Nanobody design against an Actinomycetota helix-turn-helix protein

The target is a helix-turn-helix domain-containing protein from Actinomycetota, and the sequence shown may be just one domain of it.

Target: MARTAECAAPEGNQDCGEWMTVIEMQEYMRASRNKAYDLIWSGEIDSYRLGRKLLVSRSSVDAYIESRSGRK

Starting nanobody: QVQLAESGGGLVQAGGSLRLSCAASGRTDSLHAMGWFRQAPGKERDFVAGIFFYDGEEYYADSVKGRFTITRDNYKNTLYLQMDSLKPEDTAVYYCKGMANDYETYYSVHVWGQGTLVTVSS

Structure prediction before any mutation:
Amino acid sequence: MARTAECAAPEGNQDCGEWMTVIEMQEYMRASRNKAYDLIWSGEIDSYRLGRKLLVSRSSVDAYIESRSGRK
Amino acid sequence: QVQLAESGGGLVQAGGSLRLSCAASGRTDSLHAMGWFRQAPGKERDFVAGIFFYDGEEYYADSVKGRFTITRDNYKNTLYLQMDSLKPEDTAVYYCKGMANDYETYYSVHVWGQGTLVTVSS
């Protein structure tokens, strides 16, 4: 199981800052787990399975937040 | 390339039970979540229940908690929805949804089944 060094990233994307876990997404957005799951299921937030981890694209989270920036 | 096929829909009396199945085929090793949505006549497609494969956690819409149970057969790549204590408001077309890795883009693709009709008569 413990084959990952400092960061988990998809093989074709080495930007470790690009990927985060669902828990990290919740902290980053200050969102509940239910809200995070809603966004993943809706397709608003991109996810990717790497082994036994579910990774979330930071770029997609930033895009989501920016799309709502006119609302506070 | 994941394909989803639903089955098990039909007509049932209020208070009854029904079990839906969703069989996944194709690149099923790329799947990382499966779930159920439903669309009642004249309404938007709403989330019902889902499972993320990485932790096996089940997530339910409030309207079905305690009545519906989602399960997955790891060996058959099949998702089930056990629907108990059915009400007329549960009448809808039920869709299976999958989320799978796209190995060209390294993002998820969302895949839908064709739907199975559930009618709950009062």

Numbering is sequential along each chain and follows no antibody scheme. The site on the target spans helical residues Y37, I40 and W41, strand residues S47 to R49, K53 and L54, and loop residues P10 and D46. All structures and binding effects here are computed predictions, not experimental findings.

Each candidate mutates the reference, the best nanobody so far, and is compared with it. Mutations carry forward only where stated.

Candidate 1. Y54L and D55Y alter CDR2, where Y54 rests against target K53 and L54 and D55 grazes target Y37, while Y107Q changes a CDR3 contact with target D46. The predicted effect on binding is neutral. The new leucine meets target R49 and R52, the tyrosine hydrogen-bonds to that R52's backbone, and the glutamine only skims the target. Gains and losses may cancel.

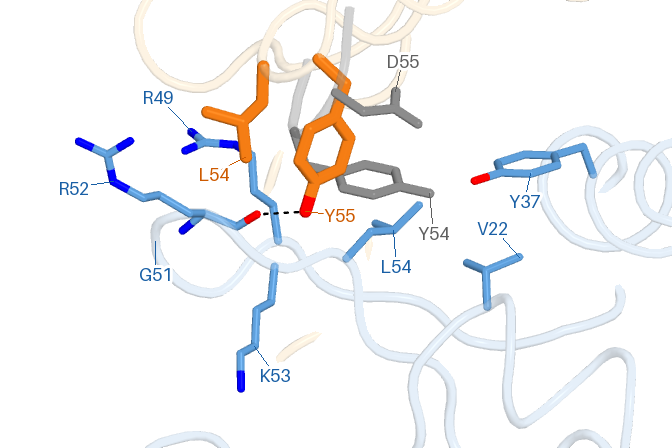
Y54L and D55Y near target R49, R52, K53 and L54, with old side chains gray, new ones orange and target residues blue. Here and below, any dashes link polar atoms that lie close in one sampled model; the text follows the consensus of the predictions, so the two can differ.

Candidate 2. H32Y replaces a CDR1 histidine lying against target R49, and V109I a CDR3 valine with no stable contact. With both, predicted binding holds steady. The complex is too uncertain to show what the larger side chains touch.

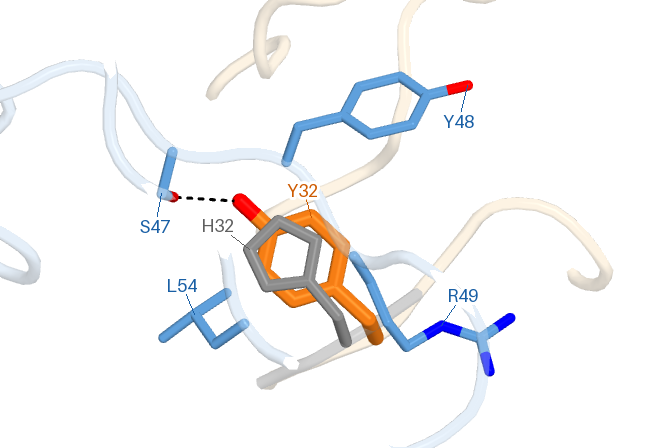
H32Y beside target Y48, R49 and L54.

Candidate 3. I51Y, F52L and N101D come together. In CDR2, I51 grazes target W41, and F52 nestles among target Y37, I40, W41 and L54. CDR3's N101 contacts target Y48 and R49, hydrogen-bonding to the latter's backbone. This variant's predicted affinity sinks below the reference. No reliable placement emerges. Leucine may fill the hydrophobic patch less well than a ring, but any of the mutations could be responsible.

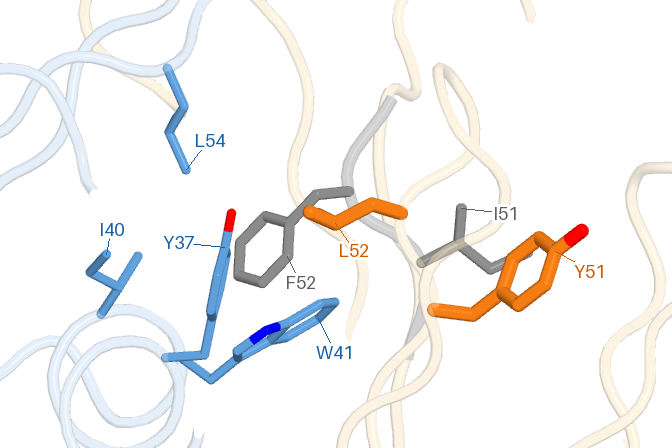
F52L and I51Y near target Y37, I40, W41 and L54.

Candidate 4. G35A adds a methyl group where CDR1 brushes target W41, and Y107N shrinks the side chain against target D46. As modeled, the pair appears to leave binding unaffected. The alanine settles against W41 and the asparagine still reaches D46, suggesting that position 107 needs no ring.

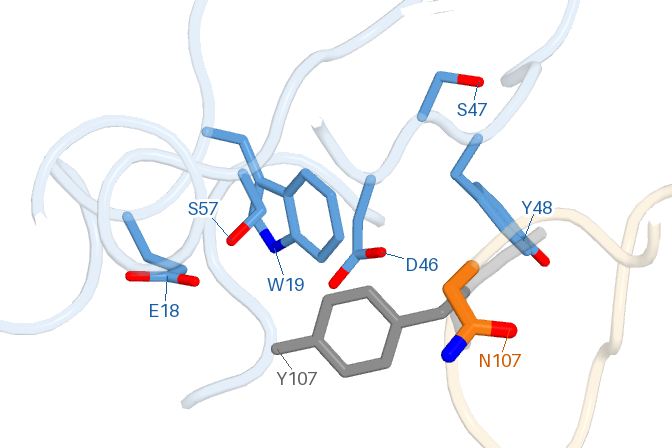
Y107N near target D46, S47 and Y48.

Candidate 5. F52A removes the ring amid target Y37, I40, W41 and L54, and Y106F removes the hydroxyl from a CDR3 residue against target P10 and Y48. The predicted binding outlook is negative. The pose is uncertain, but stripping F52 is the bigger chemical change and plausibly leaves the hydrophobic patch uncovered.

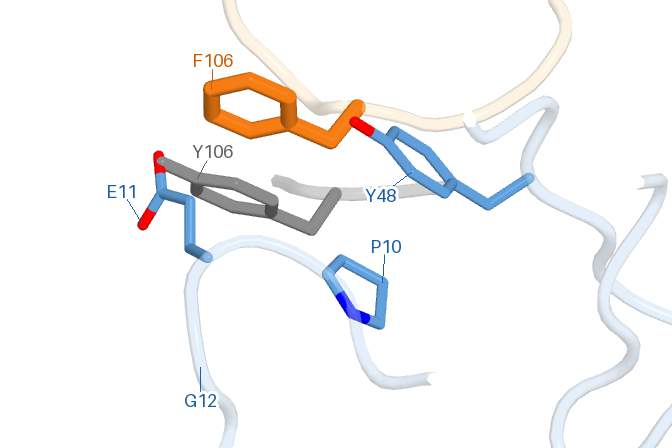
Y106F near target P10, E11, G12 and Y48.

Candidate 6. L31P changes a CDR1 residue that skims target R49, and Y54E replaces the ring against target K53 and L54. The computed effect on binding is neutral. The proline makes no lasting contact, the glutamate lies against target R52, and binder F52 loses touch with target I40. An acid may suit these basic surroundings well enough to offset the lost packing.

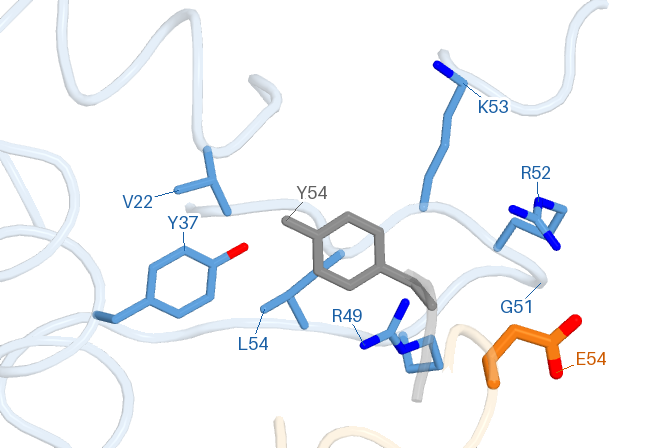
Y54E near target R49, R52, K53 and L54.

Candidate 7. M34L changes a CDR1 methionine in marginal contact with target W41. With this mutation, predicted binding improves, and the candidate becomes the reference. The leucine is just as marginal a contact, so the interface does not explain the gain. This position usually faces a nanobody's core, where leucine might steady the loop.

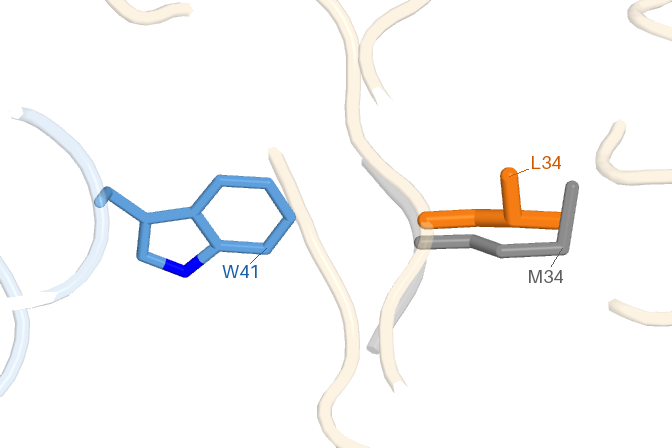
M34L near target W41.

Candidate 8. G50S and E57R both fall in CDR2, where G50 brushes target W41 and E57 forms a salt bridge with target R33. The variant's affinity is predicted to fall below the reference. The model cannot place it with confidence. The charge reversal gives up the salt bridge, but whether that causes the decline is unclear.

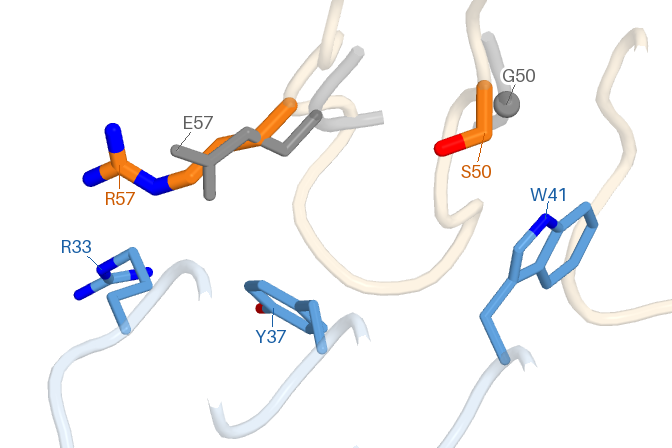
E57R and G50S near target R33, Y37 and W41.

Candidate 9. I51V shortens a CDR2 side chain that hardly reaches target W41. In the model, it appears to leave binding unchanged. Valine is equally peripheral, so the missing carbon probably contributes little.

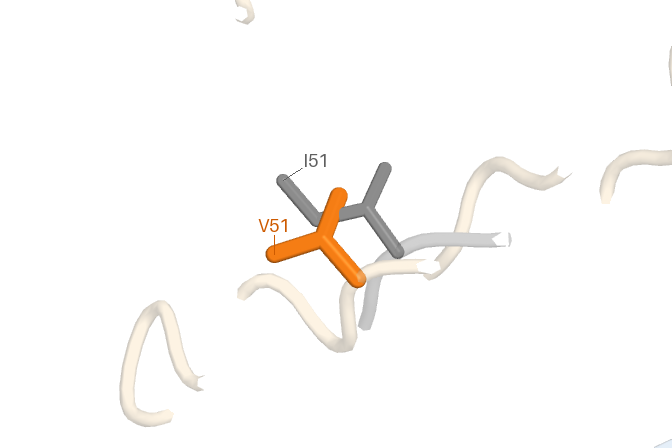
I51V, with no target residue close enough to be drawn.

Candidate 10. L31M, Y54F and E57R are combined. In this reference L31 has no stable contact, and E57 pairs with target R33. Y54 hydrogen-bonds to target Y37 and lies along target R49, R52, K53 and L54. The computed binding outlook is negative. The methionine's backbone hydrogen-bonds to target R49. The phenylalanine touches target V22, Y37, K53 and L54 but cannot make the hydroxyl's bond, and the arginine sits against like-charged R33. The cost cannot be assigned to one mutation.

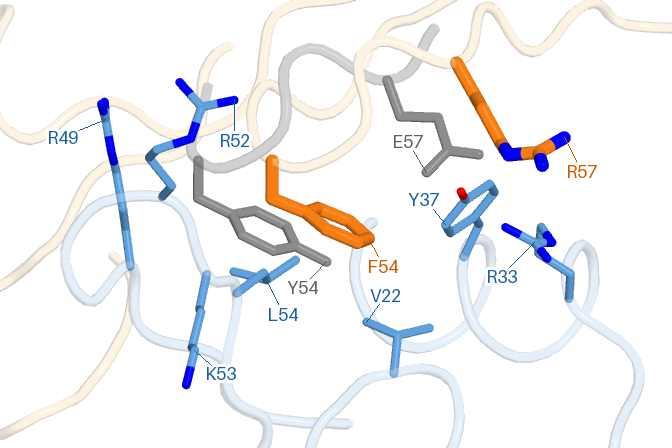
Y54F and E57R near target R33, Y37, K53 and L54.

Candidate 11. Y59W enlarges the CDR2 ring that leans on target Y37. The predicted effect is unfavorable for binding. No dependable pose results, though the indole may be too bulky beside the target helix.

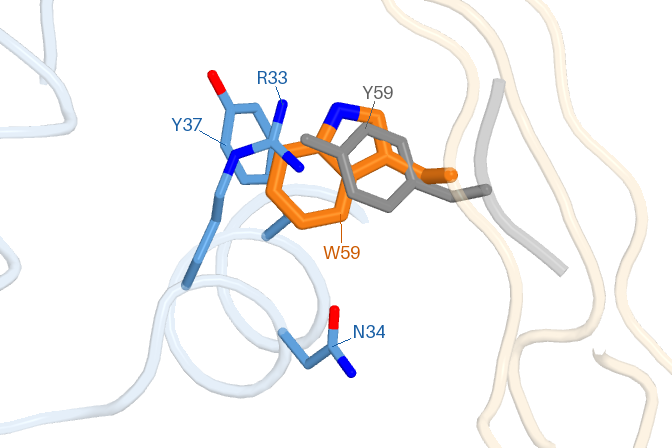
Y59W beside target R33, N34 and Y37.

Candidate 12. A33S adds a hydroxyl to a CDR1 residue against target W41, and Y59F removes one from the ring against target Y37. With these, modeled binding weakens. The geometry is unresolved. A polar group may sit poorly against the tryptophan, but the mutations are not tested separately.

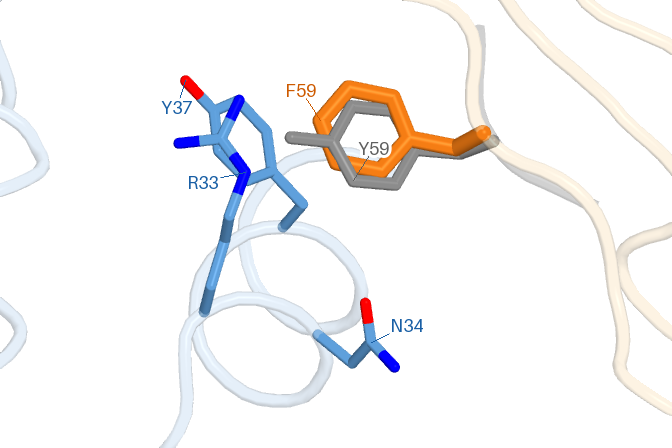
Y59F beside target R33, N34 and Y37.

Candidate 13. F52Y adds a hydroxyl amid target Y37, I40, W41 and L54, and Y59P removes the other ring against that Y37. Predicted affinity drops far below the reference. The model finds no convincing arrangement. Burying a hydroxyl could be costly, and proline could distort the backbone as well as forfeiting aromatic contact.

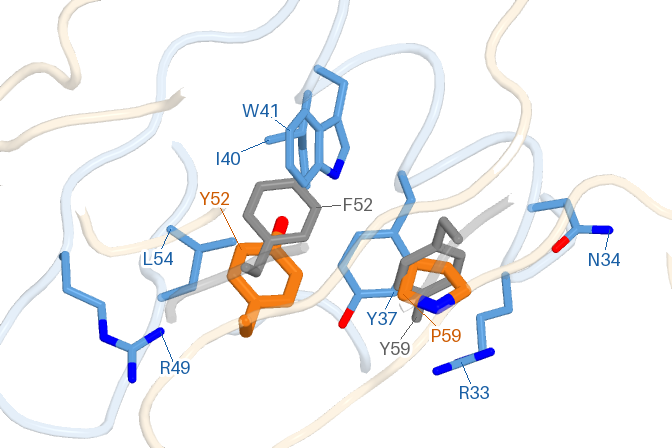
F52Y and Y59P near target Y37, I40, W41 and L54.

Candidate 14. Y54F again removes the hydroxyl bonded to target Y37, and G56D changes a CDR2 glycine with no stable contact. Y107R replaces a tyrosine that now hydrogen-bonds to target E18 and touches target W19 and D46. As modeled, the set appears to enhance binding, and it becomes the reference. The phenylalanine lies along target R52, K53 and L54, the aspartate makes no steady contact, and the arginine forms a salt bridge with D46. Binder Y106 gains contact with target W19 and a hydrogen bond to the target's G12 backbone, while binder D55 loses a salt bridge with target R33. The new charge pair is a plausible contributor, though it is not isolated.

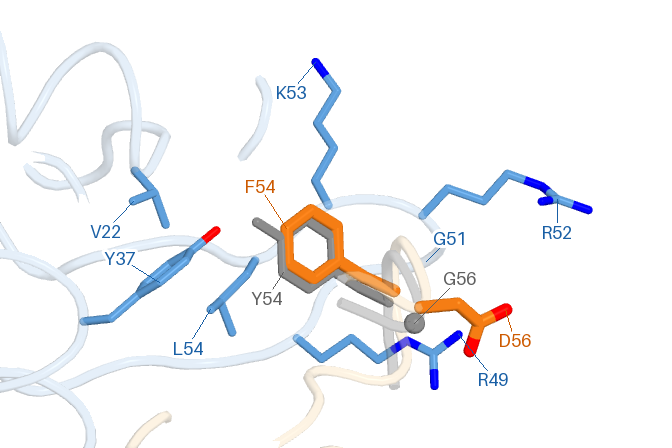
Y54F and G56D near target Y37, R52, K53 and L54.

Candidate 15. E57W, N101Q and Y106I change three polar contacts. E57 pairs with target R33, and N101 rests on target Y48 and R49, bonding to the latter's backbone. Y106 spreads over target P10, G12, N13, W19 and Y48, with its hydrogen bond to G12. The predicted binding outlook is strongly negative. The tryptophan touches target R33 and Y37 without a salt bridge, the glutamine keeps only the backbone bond, and the isoleucine reaches only Y48. Binder Y103 also leaves target Y48. The shrunken CDR3 footprint probably explains much of the loss.

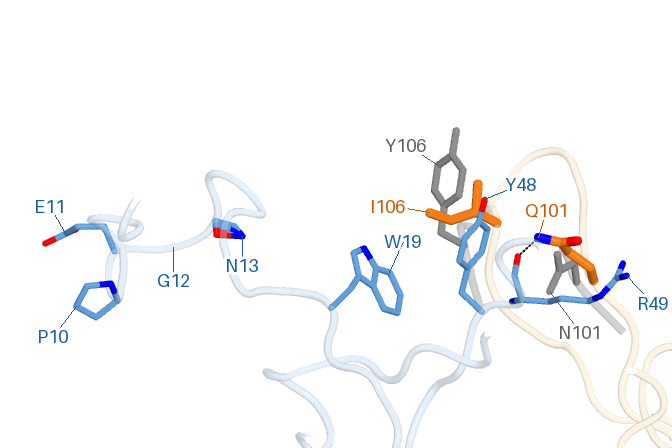
Y106I and N101Q near target P10, W19, Y48 and R49.

Candidate 16. G50S and Y59F return together. G50 skims target W41, while Y59 leans on target Y37 and here hydrogen-bonds to target D38. The computed effect is favorable for binding, making this the reference. The serine sits against W41, and the phenylalanine against target N34 and Y37. Binder F54 and D55 also engage Y37, the latter by a hydrogen bond, and D55 regains its salt bridge with target R33. Binder Y106 loses target G12, and binder R107 loses packing against target D46. A closer CDR2 fit along the helix may outweigh those losses. Both mutations appeared in poorer candidates, so context seems to matter.

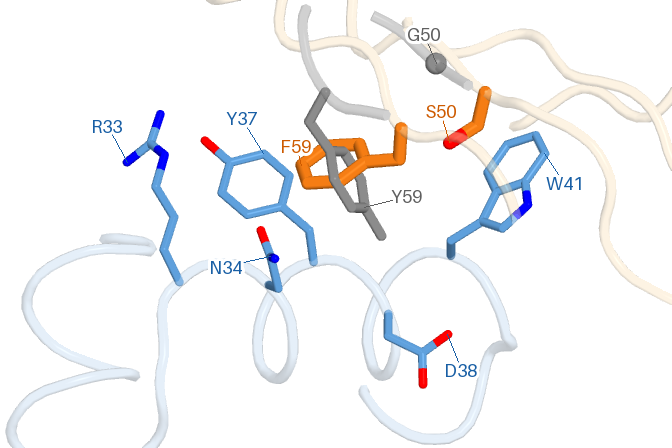
Y59F and G50S near target N34, Y37, D38 and W41.

Candidate 17. L31M, now alone, replaces the leucine that brushes target R49. With it, predicted binding weakens. The methionine's backbone hydrogen-bonds to R49, binder H32 reaches target L54 and binder Y106 reaches target G12, while binder F54 loses target R52. These mostly added contacts do not explain the decline, but L31M may also have hurt candidate 10.

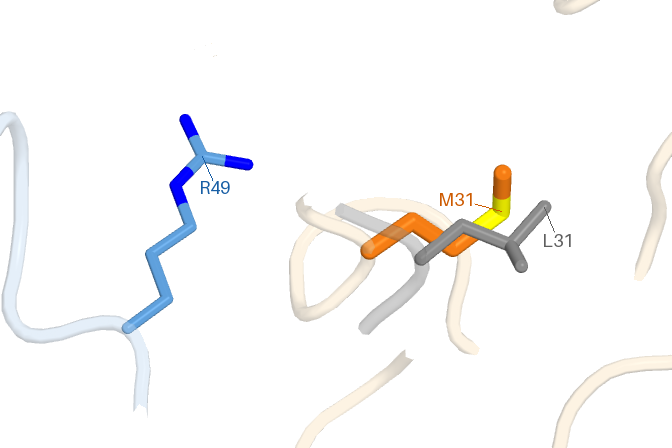
L31M beside target R49.

Candidate 18. T28V changes a CDR1 residue with no stable contact, and E57R again replaces the glutamate paired with target R33. The variant's predicted affinity rises above the reference, which it replaces. The valine makes no steady contact either. The arginine lies against target Y37 and like-charged R33, and binder D55 loses its salt bridge to R33 too. The contacts do not readily explain the gain, and since E57R also featured in poorer candidates, it cannot be credited alone.

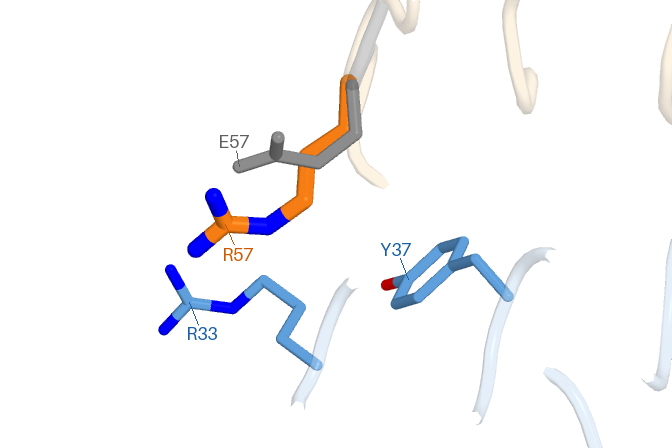
E57R beside target R33 and Y37.

Candidate 18 is the best overall, carrying T28V, M34L, G50S, Y54F, G56D, E57R, Y59F and Y107R. Its predicted binding is far better than the starting design's, and its modeled interface is moderately confident.

Final nanobody: QVQLAESGGGLVQAGGSLRLSCAASGRVDSLHALGWFRQAPGKERDFVASIFFFDDREFYADSVKGRFTITRDNYKNTLYLQMDSLKPEDTAVYYCKGMANDYETYRSVHVWGQGTLVTVSS

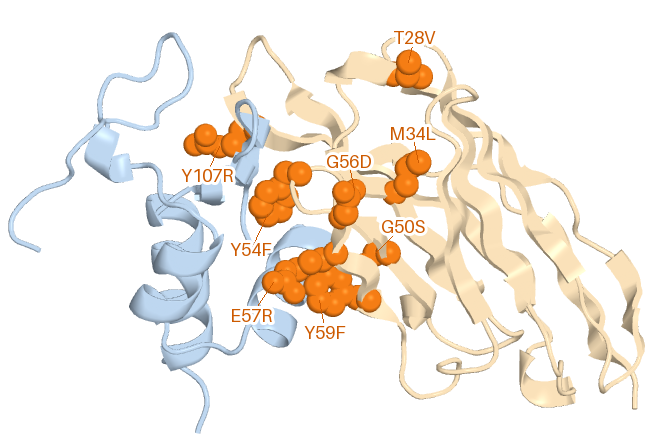
The final complex, with the target pale blue, the binder pale orange and side chains that differ from the start as orange spheres.

The predictions favor a largely hydrophobic cradle for target W41, built from binder A33, S50, framework F37 and F47, F52, M99 and K97, which also hydrogen-bonds to the tryptophan's backbone. They favor phenylalanine at binder position 52, since every candidate replacing it fares worse, though always alongside other mutations. Target Y37 is also met by a six-membered ring at position 59 and by F54, at a more tolerant position. Leucine at 34 is the only improvement traced to a single mutation.

In CDR3, the favored designs keep N101 and S108 hydrogen-bonding to target R49 and S47, and tyrosine at 106 against target P10 and Y48. Arginine at 107 complements target D46, although neutral residues are tolerated. The preferred charge at binder position 57 remains unsettled. The predictions argue against methionine at 31 and tryptophan at 59 and, less directly, against proline at 59, serine at 33, and replacing F52, N101 or Y106.